Designing a minibinder against a DUF1801 domain-containing protein

The site on this DUF1801 domain-containing protein, from a Chloroflexota bacterium, posed a mixed chemical problem. Exposed tryptophans lay among arginines and lysines, so a partner had to cover broad aromatic surfaces while accommodating the positive charge around them.

Target sequence: MPSRAPDESIPPEAFLTGYPPPIKALGQRLRGVVKRAVPDSIERVRPGWRLIGYDLPGRRRVFFAWVWPELEHVHLGFPHGVLMDDPKAELKGKGITKKARWLTYQPGDRIDEPQALAHVEEAVRVALIPSSLR

Starting binder, 75 residues: SVISDDLEDALYKYFPNFLHYVVHNPNDEELKALFDELQDTMDELEEAEDEEELDRLVDEFFRIIREYLRIKRSR

This is the structural model for those sequences.
């Protein structure tokens, strides 16, 4: 059961409908990547938020990923991305945030789903590290 | 979890909106540092073990949020 009042959340598809159709389509594909990697993740967006958040379930919920649409691109992001294995240096955010990192996709980009899944799996591994070490 | 529903709601409301603001203002060093403080405080809240530590961290979290809102208003 969600730990918050259900009537404060909105459907992620409804949130994405506020964006141009190519951005909505990208967002839906990235939602699918996260749910494939982590089927029991808790997916949420509320009025006033600018991104869809993903938590690991459990007594202490750990925020591990987001899907963040903009008018011309969508980010798949990771709150503790600085700790993620990233041998091809694909994550953005260095020089902007200490810990958070993200991938950026534009309409017409071919999404490398195995690459995206690998980053999501790394984000879960990092989220399971005790918070004192993150 | 010792974190209340109200604190959890505030965490997930302000973190996404604050991050959005930081990403769109990447040359604002004060704003970037403040966001990093917010995330560090959120991480400490996850490991807080007693009410005194939790109370201090909650106060720090809301201090950071108030400062973020002040900066946003002044810019």
């Amino acid at each position: 059961m969600p730990s918050r009042a259900p009537d404060e959340s909105i459907p992620p598809e409804a949130f994405l409908t506020g964006y141009p159709p190519p951005i909505k389509a990208l967002g839906q594909r990235l939602r699918g990547v996260v749910k494939r990697a982590v089927p029991d993740s808790i997916e949420r967006v509320r009025p006033g938020w600018r991104l869809i958040g993903y938590d690991l379930p459990g007594r202490r919920r750990v925020f591990f990923a987001w899907v963040w649409p903009e008018l011309e691109h969508v980010h798949l992001g990771f709150p503790h991305g600085v700790l993620m294995d990233d041998p091809k240096a694909e994550l953005k955010g260095k020089g902007i945030t200490k810990k958070a990192r993200w991938l950026t996709y534009q309409p017409g980009d071919r999404i490398d789903e195995p690459q995206a899944l690998a980053h999501v799996e790394e984000a879960v591994r990092v989220a399971l590290i005790p918070s004192s070490l993150r | 979890s010792v974190i209340s529903d109200d604190l959890e709601d505030a965490l997930y409301k302000y973190f996404p909106n604050f991050l959005h603001y930081v990403v769109h203002n990447p040359n604002d060093e004060e704003l970037k540092a403040l966001f990093d403080e917010l995330q560090d405080t959120m991480d400490e809240l996850e490991e807080a073990e007693d009410e005194e530590e939790l109370d201090r961290l909650v106060d720090e979290f809301f201090r950071i949020i108030r400062e973020y809102l002040r900066i946003k208003r002044s810019r």

All structures and changes in binding described here were predicted, and none was measured. Each candidate was made from the baseline, the best design up to that point, and compared with it. Mutated residues belong to the binder, and their contact partners to the target.

The first candidate was Y12D+N17Q+D43E. In the binder's first helix, Tyr12 lay against Arg44, Trp49 and Phe63 and hydrogen-bonded to Asp55, while Asn17 bonded to the Gly48 backbone. In the second helix, Asp43 engaged His80, Lys99 and Ser131. The combination was computed to be strongly unfavorable, and no reliable binding arrangement emerged. Replacing an aromatic ring with a small acid may have been costly, but the three effects could not be separated.

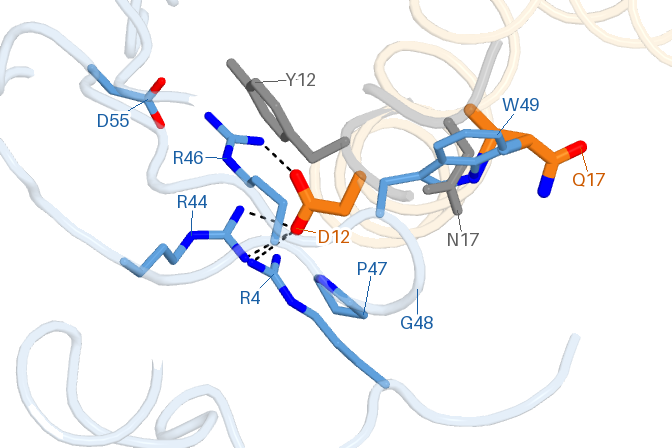
Y12D and N17Q near target Arg44, Gly48, Trp49 and Asp55, with old side chains gray, new ones orange and target residues blue. Each close-up shows one of several predicted models, with close polar atoms joined by dashes; the text counts only contacts that most of the models share.

K13Y replaced a first-helix lysine that only grazed Trp49. By the score, the candidate was level with the baseline, and it was not kept. The tyrosine rested on Gly48, and salt bridges appeared elsewhere to target Arg46 and Arg60, without any evident net benefit.

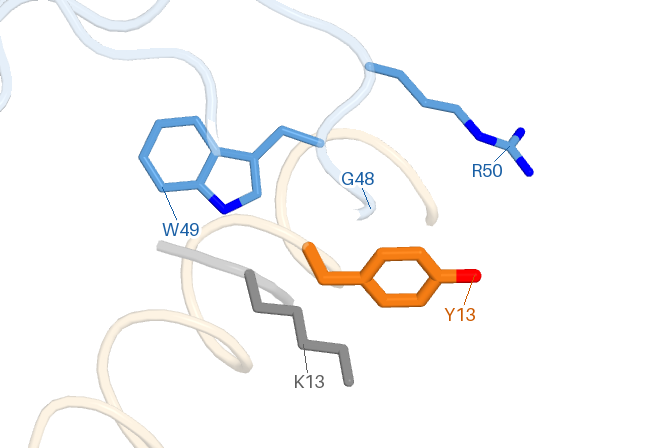
K13Y beside target Gly48, Trp49 and Arg50.

H20R changed a first-helix histidine that lay against Arg50 and Trp68. It was computed to be favorable and became the baseline. The arginine kept the Trp68 contact and formed a salt bridge with Glu70, while binder Asp5, Asp9 and Pro16 gained contacts. A long side chain able to cover the indole and reach a polar partner apparently outweighed the nearby positive charge of target Arg50.

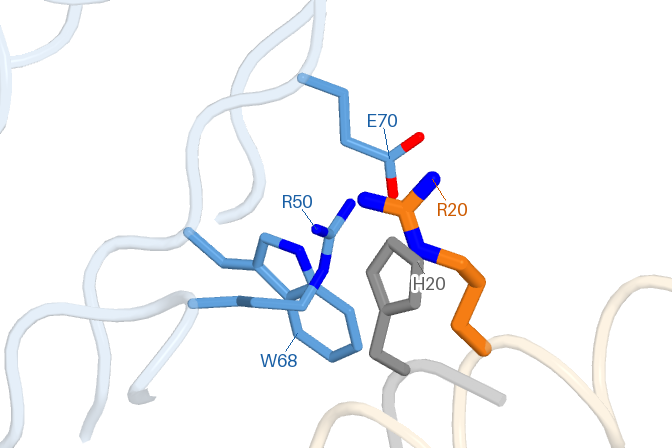
H20R with target Arg50, Trp68 and Glu70.

Q39L altered a second-helix glutamine that hydrogen-bonded to the Pro79 backbone and leaned on Lys99. This candidate was far inferior by the score. Leucine still touched Lys99 but could not make the hydrogen bond, and binder Asp43 lost some of its contact with His80 and Ser131. The position probably needed a donor to satisfy the target's backbone carbonyl.

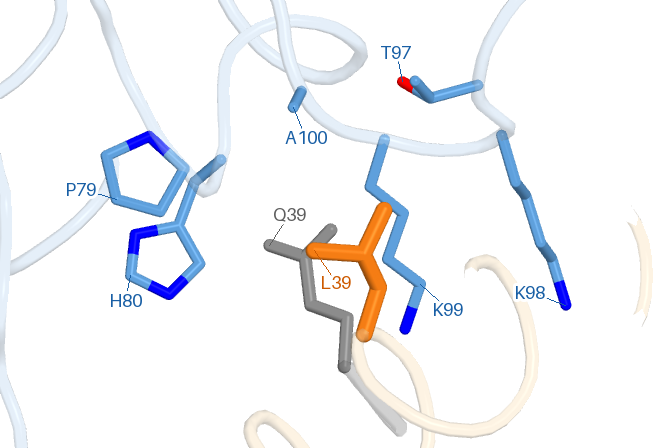
Q39L near target Pro79, His80 and Lys99.

L19F enlarged a first-helix leucine seated on Trp66 and Trp68. The change was computed to be highly unfavorable, even though phenylalanine kept both partners and added Thr97 and Trp102. Farther along the helix, binder Asp5 lost its salt bridge to Arg46 and Asp9 its hydrogen bond to Trp49. The ring may have been too bulky for the helix to sit as before.

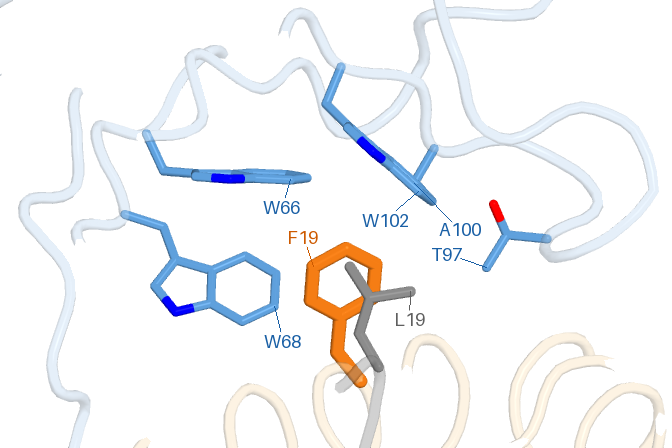
L19F among target Trp66, Trp68, Thr97 and Trp102.

K13Y was then tried on the baseline carrying H20R, where Lys13 only brushed Gly48 and Trp49. Here it was superior by the score and was carried forward. Tyrosine again rested on Gly48. Binder Asn17 regained its hydrogen bond to that residue, and binder Arg20 traded the Glu70 salt bridge for packing and a backbone hydrogen bond with Arg50. Since the same mutation had been neutral earlier, its value seemed to depend on how its neighbors met this part of the target.

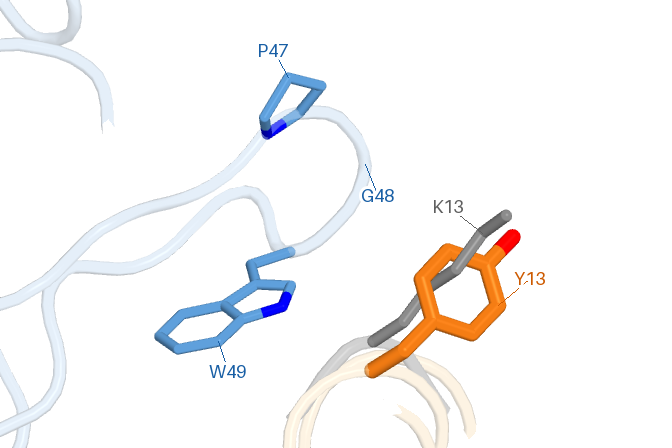
K13Y beside target Pro47, Gly48 and Trp49.

P16M+Q39H+E46L involved both helices. Pro16 touched Leu51, Gln39 held the Pro79 backbone and lay against Lys99, and Glu46 contacted Val62 and paired with Arg134. The set was computed to be favorable, and all three mutations entered the baseline. Methionine spread across Trp49, Leu51, Trp66 and Trp68. Histidine preserved the Pro79 hydrogen bond that leucine had lost and added packing there, while binder Leu46 had no persistent partner. Better coverage of the tryptophans was a plausible source of the gain, though no mutation was tested alone.

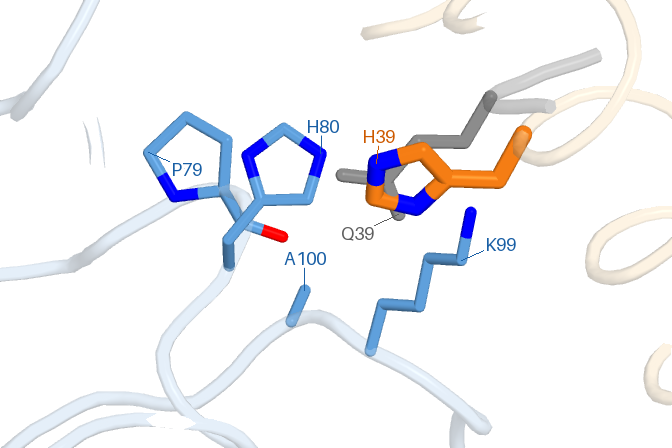
Q39H near target Pro79, His80 and Lys99.

M16E put an acid in place of the methionine covering Leu51 and those three tryptophans. The result was inferior by the score. Glutamate kept Leu51 and formed a salt bridge with Arg46, but it left all three indoles, and binder Tyr12 and Tyr13 came off Trp49. The new ion pair apparently could not repay the lost nonpolar contact.

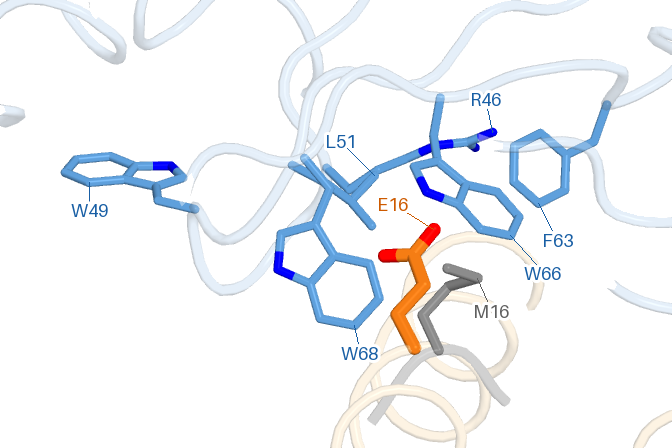
M16E with target Arg46, Trp49, Leu51, Trp66 and Trp68.

S1D changed the binder's N-terminal serine, which had only marginal contact with Arg60. It was computed to be neutral and was not kept. Aspartate did pair with Arg60, but a salt bridge at an exposed chain end probably offered little over solvation by water.

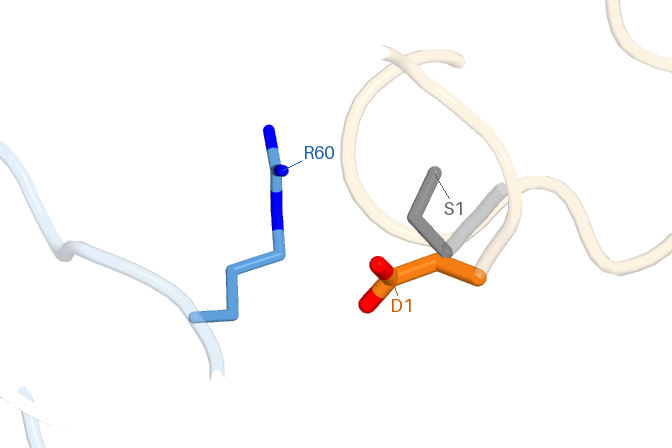
S1D beside target Arg60.

In S4A+D9Y+D36W, the loop residue Ser4 had no lasting partner, Asp9 in the first helix paired with Arg44 and Arg46, and Asp36 in the second lay against Lys98 and bonded to its backbone. The candidate was much inferior by the score. The binder shifted on the target, with Tyr9 scarcely reaching Gly48, Trp36 lying on Thr97 and Lys98, and Ala4 still unengaged. Removing two acids from basic surroundings was a likely cause, although the blame could not be divided.

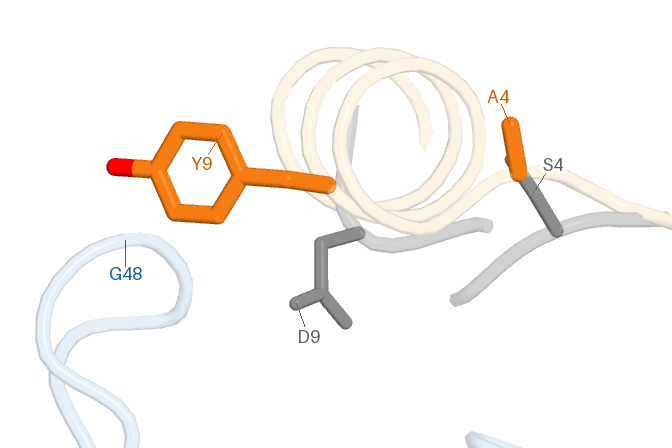
D9Y and S4A near target Gly48, with the old binder laid onto the new pose.

V2L+R20S+V23L came next. Val2 had no regular contact, Arg20 lay on Arg50 and Trp68 and bonded to the Trp49 backbone, and Val23 in the first helix touched Trp68 and Trp102. Together the mutations were computed to be unfavorable. Serine touched Trp49 and Trp68 but lacked the hydrogen bond, Leu23 kept only Trp102, and Leu2 remained free. Either of the changes around target Trp68 could have accounted for the decline.

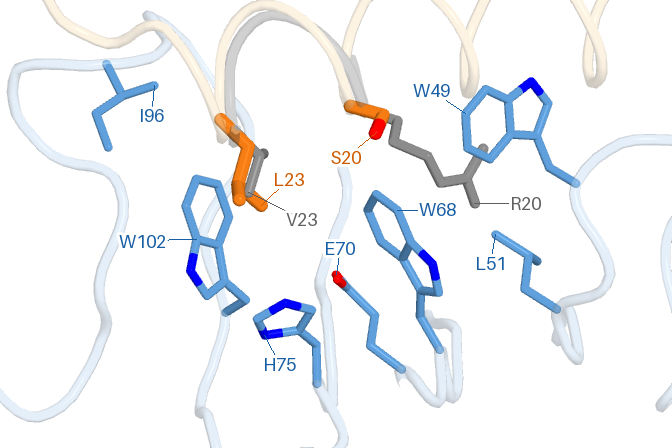
R20S and V23L near target Trp49, Trp68 and Trp102.

L19M+P26W+E47Y replaced the leucine on Trp66 and Trp68, a loop proline on Ile96 and a second-helix glutamate on Ser131. By the score, it was inferior by a wide margin. Methionine touched Trp66, Ala100 and Trp102 but no longer Trp68, while Trp26 stayed on Ile96 and Tyr47 added Arg60. Together with L19F, this suggested that leucine's shape suited position 19, though the two new aromatics might also have contributed.

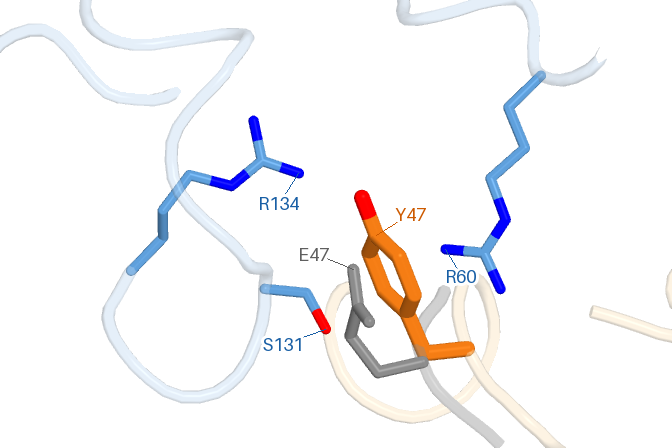
E47Y near target Arg60, Ser131 and Arg134.

R20G removed the side chain that lay along Arg50 and Trp68 and reached the Trp49 backbone. This was computed to be unfavorable. Glycine hardly met Trp68, binder Leu19 also lost that tryptophan, and binder Asn17 lost its bond to Gly48. The arginine thus seemed to support its neighbors' contacts, and glycine's low helix propensity may have added to the cost.

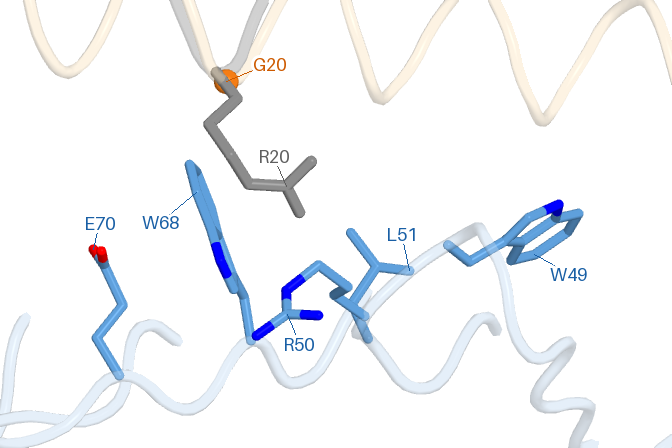
R20G near target Trp49, Arg50 and Trp68.

M16L+V22P+V23I lay wholly in the first helix. Met16 covered Trp49, Leu51, Trp66 and Trp68, Val22 skimmed Ile96 and Thr97, and Val23 touched Trp68 and Trp102. The combination was computed to be very unfavorable. Leucine gave up Trp66 and Trp68 for Phe63, proline met Thr97, and isoleucine kept valine's partners. Leucine's shorter reach and a helix disturbed by proline were both possible explanations.

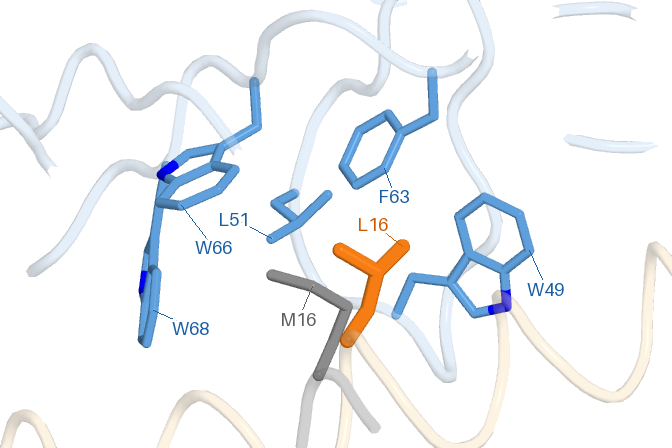
M16L among target Trp49, Leu51, Phe63, Trp66 and Trp68.

E47Q removed the charge from the glutamate resting on Ser131. The score was essentially unchanged, so the baseline stood. Glutamine kept that contact and bonded to the Ser132 backbone, suggesting that this peripheral position did not depend on charge.

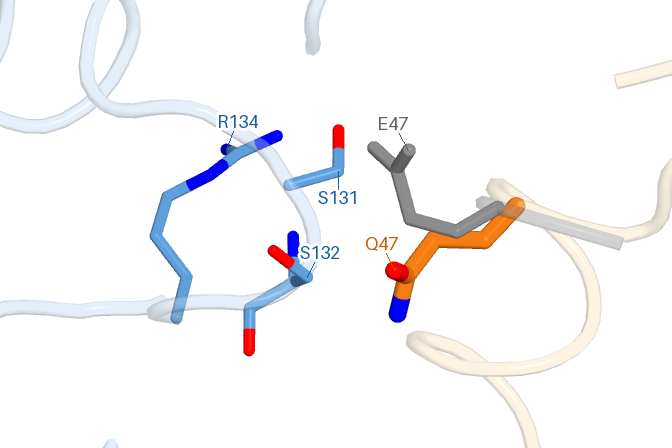
E47Q beside target Ser131, Ser132 and Arg134.

E8K reversed the charge of a first-helix glutamate paired with Arg60. It was computed to make little difference and was not adopted. Lysine hydrogen-bonded to the Arg61 backbone, which may have offset the loss of an exposed salt bridge.

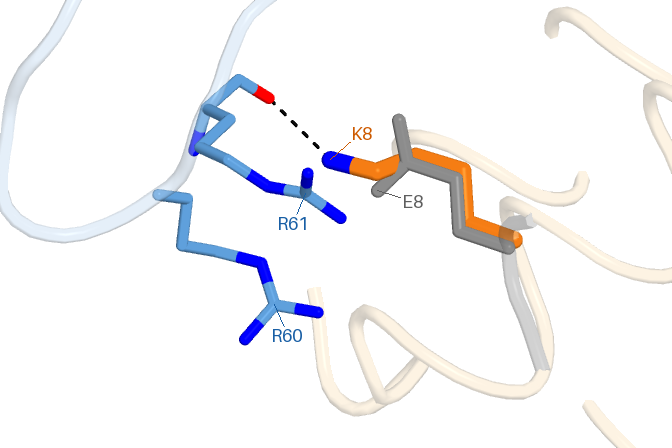
E8K with target Arg60 and Arg61.

D5Y replaced an aspartate near the start of the first helix that lay against Arg61 and paired with it. The candidate was about equal by the score and was set aside. Tyrosine packed against Arg60 and Arg61 and bonded to the Arg61 backbone, apparently an even exchange for the ion pair.

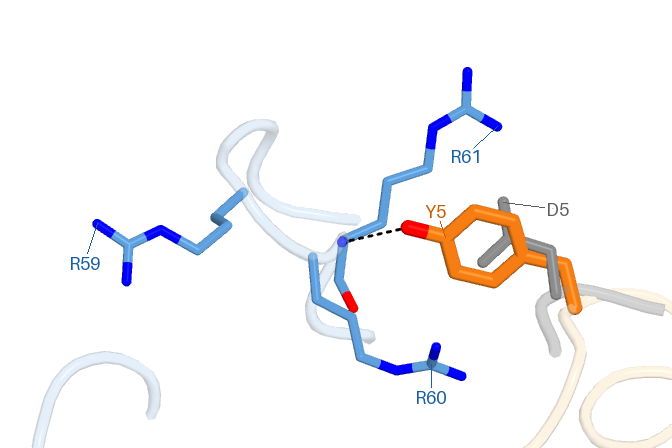
D5Y near target Arg59, Arg60 and Arg61.

H24K changed a first-helix histidine that rested on Glu70 and hydrogen-bonded to it. It proved inferior by the score. Despite its complementary charge, lysine made no stable contact with the target, and binder Asp5, Tyr13 and Asn17 each lost an interaction. The compact ring probably held a polar group against Glu70 more reliably than a flexible chain could.

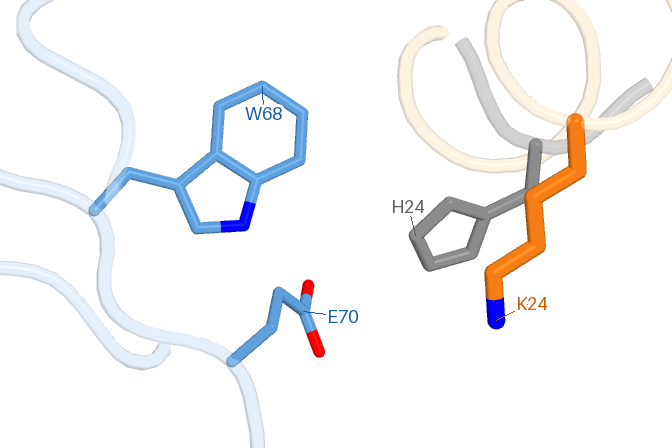
H24K near target Trp68 and Glu70.

D50T altered a binder loop residue with no consistent target contact. It was computed to be neutral and was not retained. Threonine also stayed clear of the target, as suited a position outside the interface.

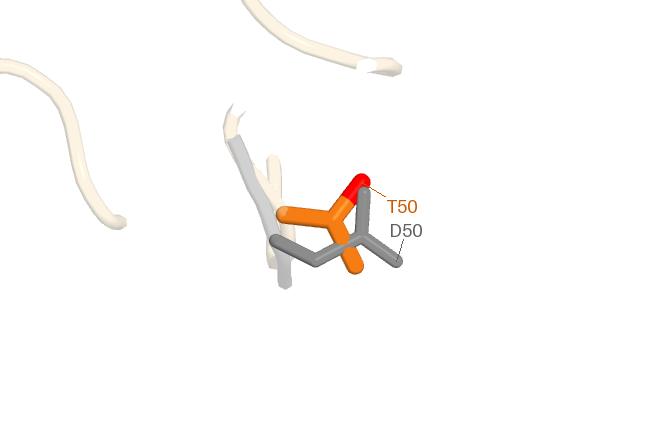
D50T, with no target residue close enough to be drawn.

The best design overall carried K13Y+P16M+H20R+Q39H+E46L. It was far superior to the start by the score, and its interface was predicted with confidence.

Final sequence: SVISDDLEDALYYYFMNFLRYVVHNPNDEELKALFDELHDTMDELLEAEDEEELDRLVDEFFRIIREYLRIKRSR

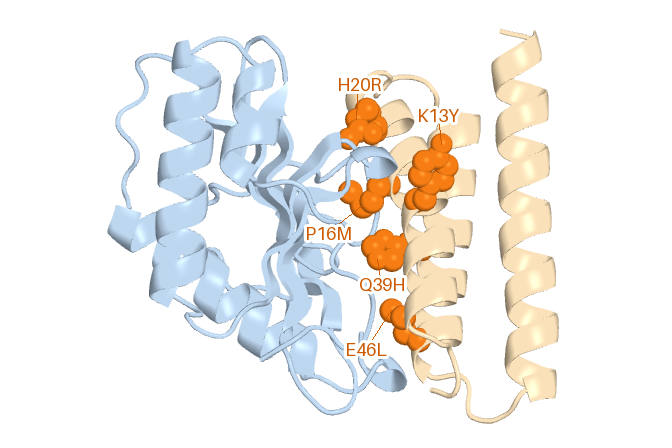
The final complex, with the target pale blue, the binder pale orange and side chains that differ from the start as orange spheres.

The predictions favored a first helix that covered the target's tryptophans with side chains of suitable shape: flexible, nonpolar Met16 across Trp49, Trp66 and Trp68, with Leu19 and Val23 continuing the surface toward Trp102. Tyr12 supplied an aromatic ring against Trp49 and Phe63, although it was never varied alone. Around this core, they favored a long, polar Arg20 over Trp68, Tyr13 on Gly48 once Arg20 was present, and His24 against Glu70. On the second helix, position 39 appeared to need a hydrogen-bond donor, glutamine or histidine, for the Pro79 backbone.

The best design also kept Asp9 facing target Arg44 and Arg46, and Asp36, Asp40 and Asp43 along target Lys98, Lys99 and His80, but their individual worth was not established. Binder positions 1, 5, 8, 47 and 50 tolerated the substitutions tried, with no predicted gain. The predictions argued against an acid at 16, a bulky ring at 19, glycine at 20, lysine at 24 and leucine at 39, and, less directly, against proline at 22.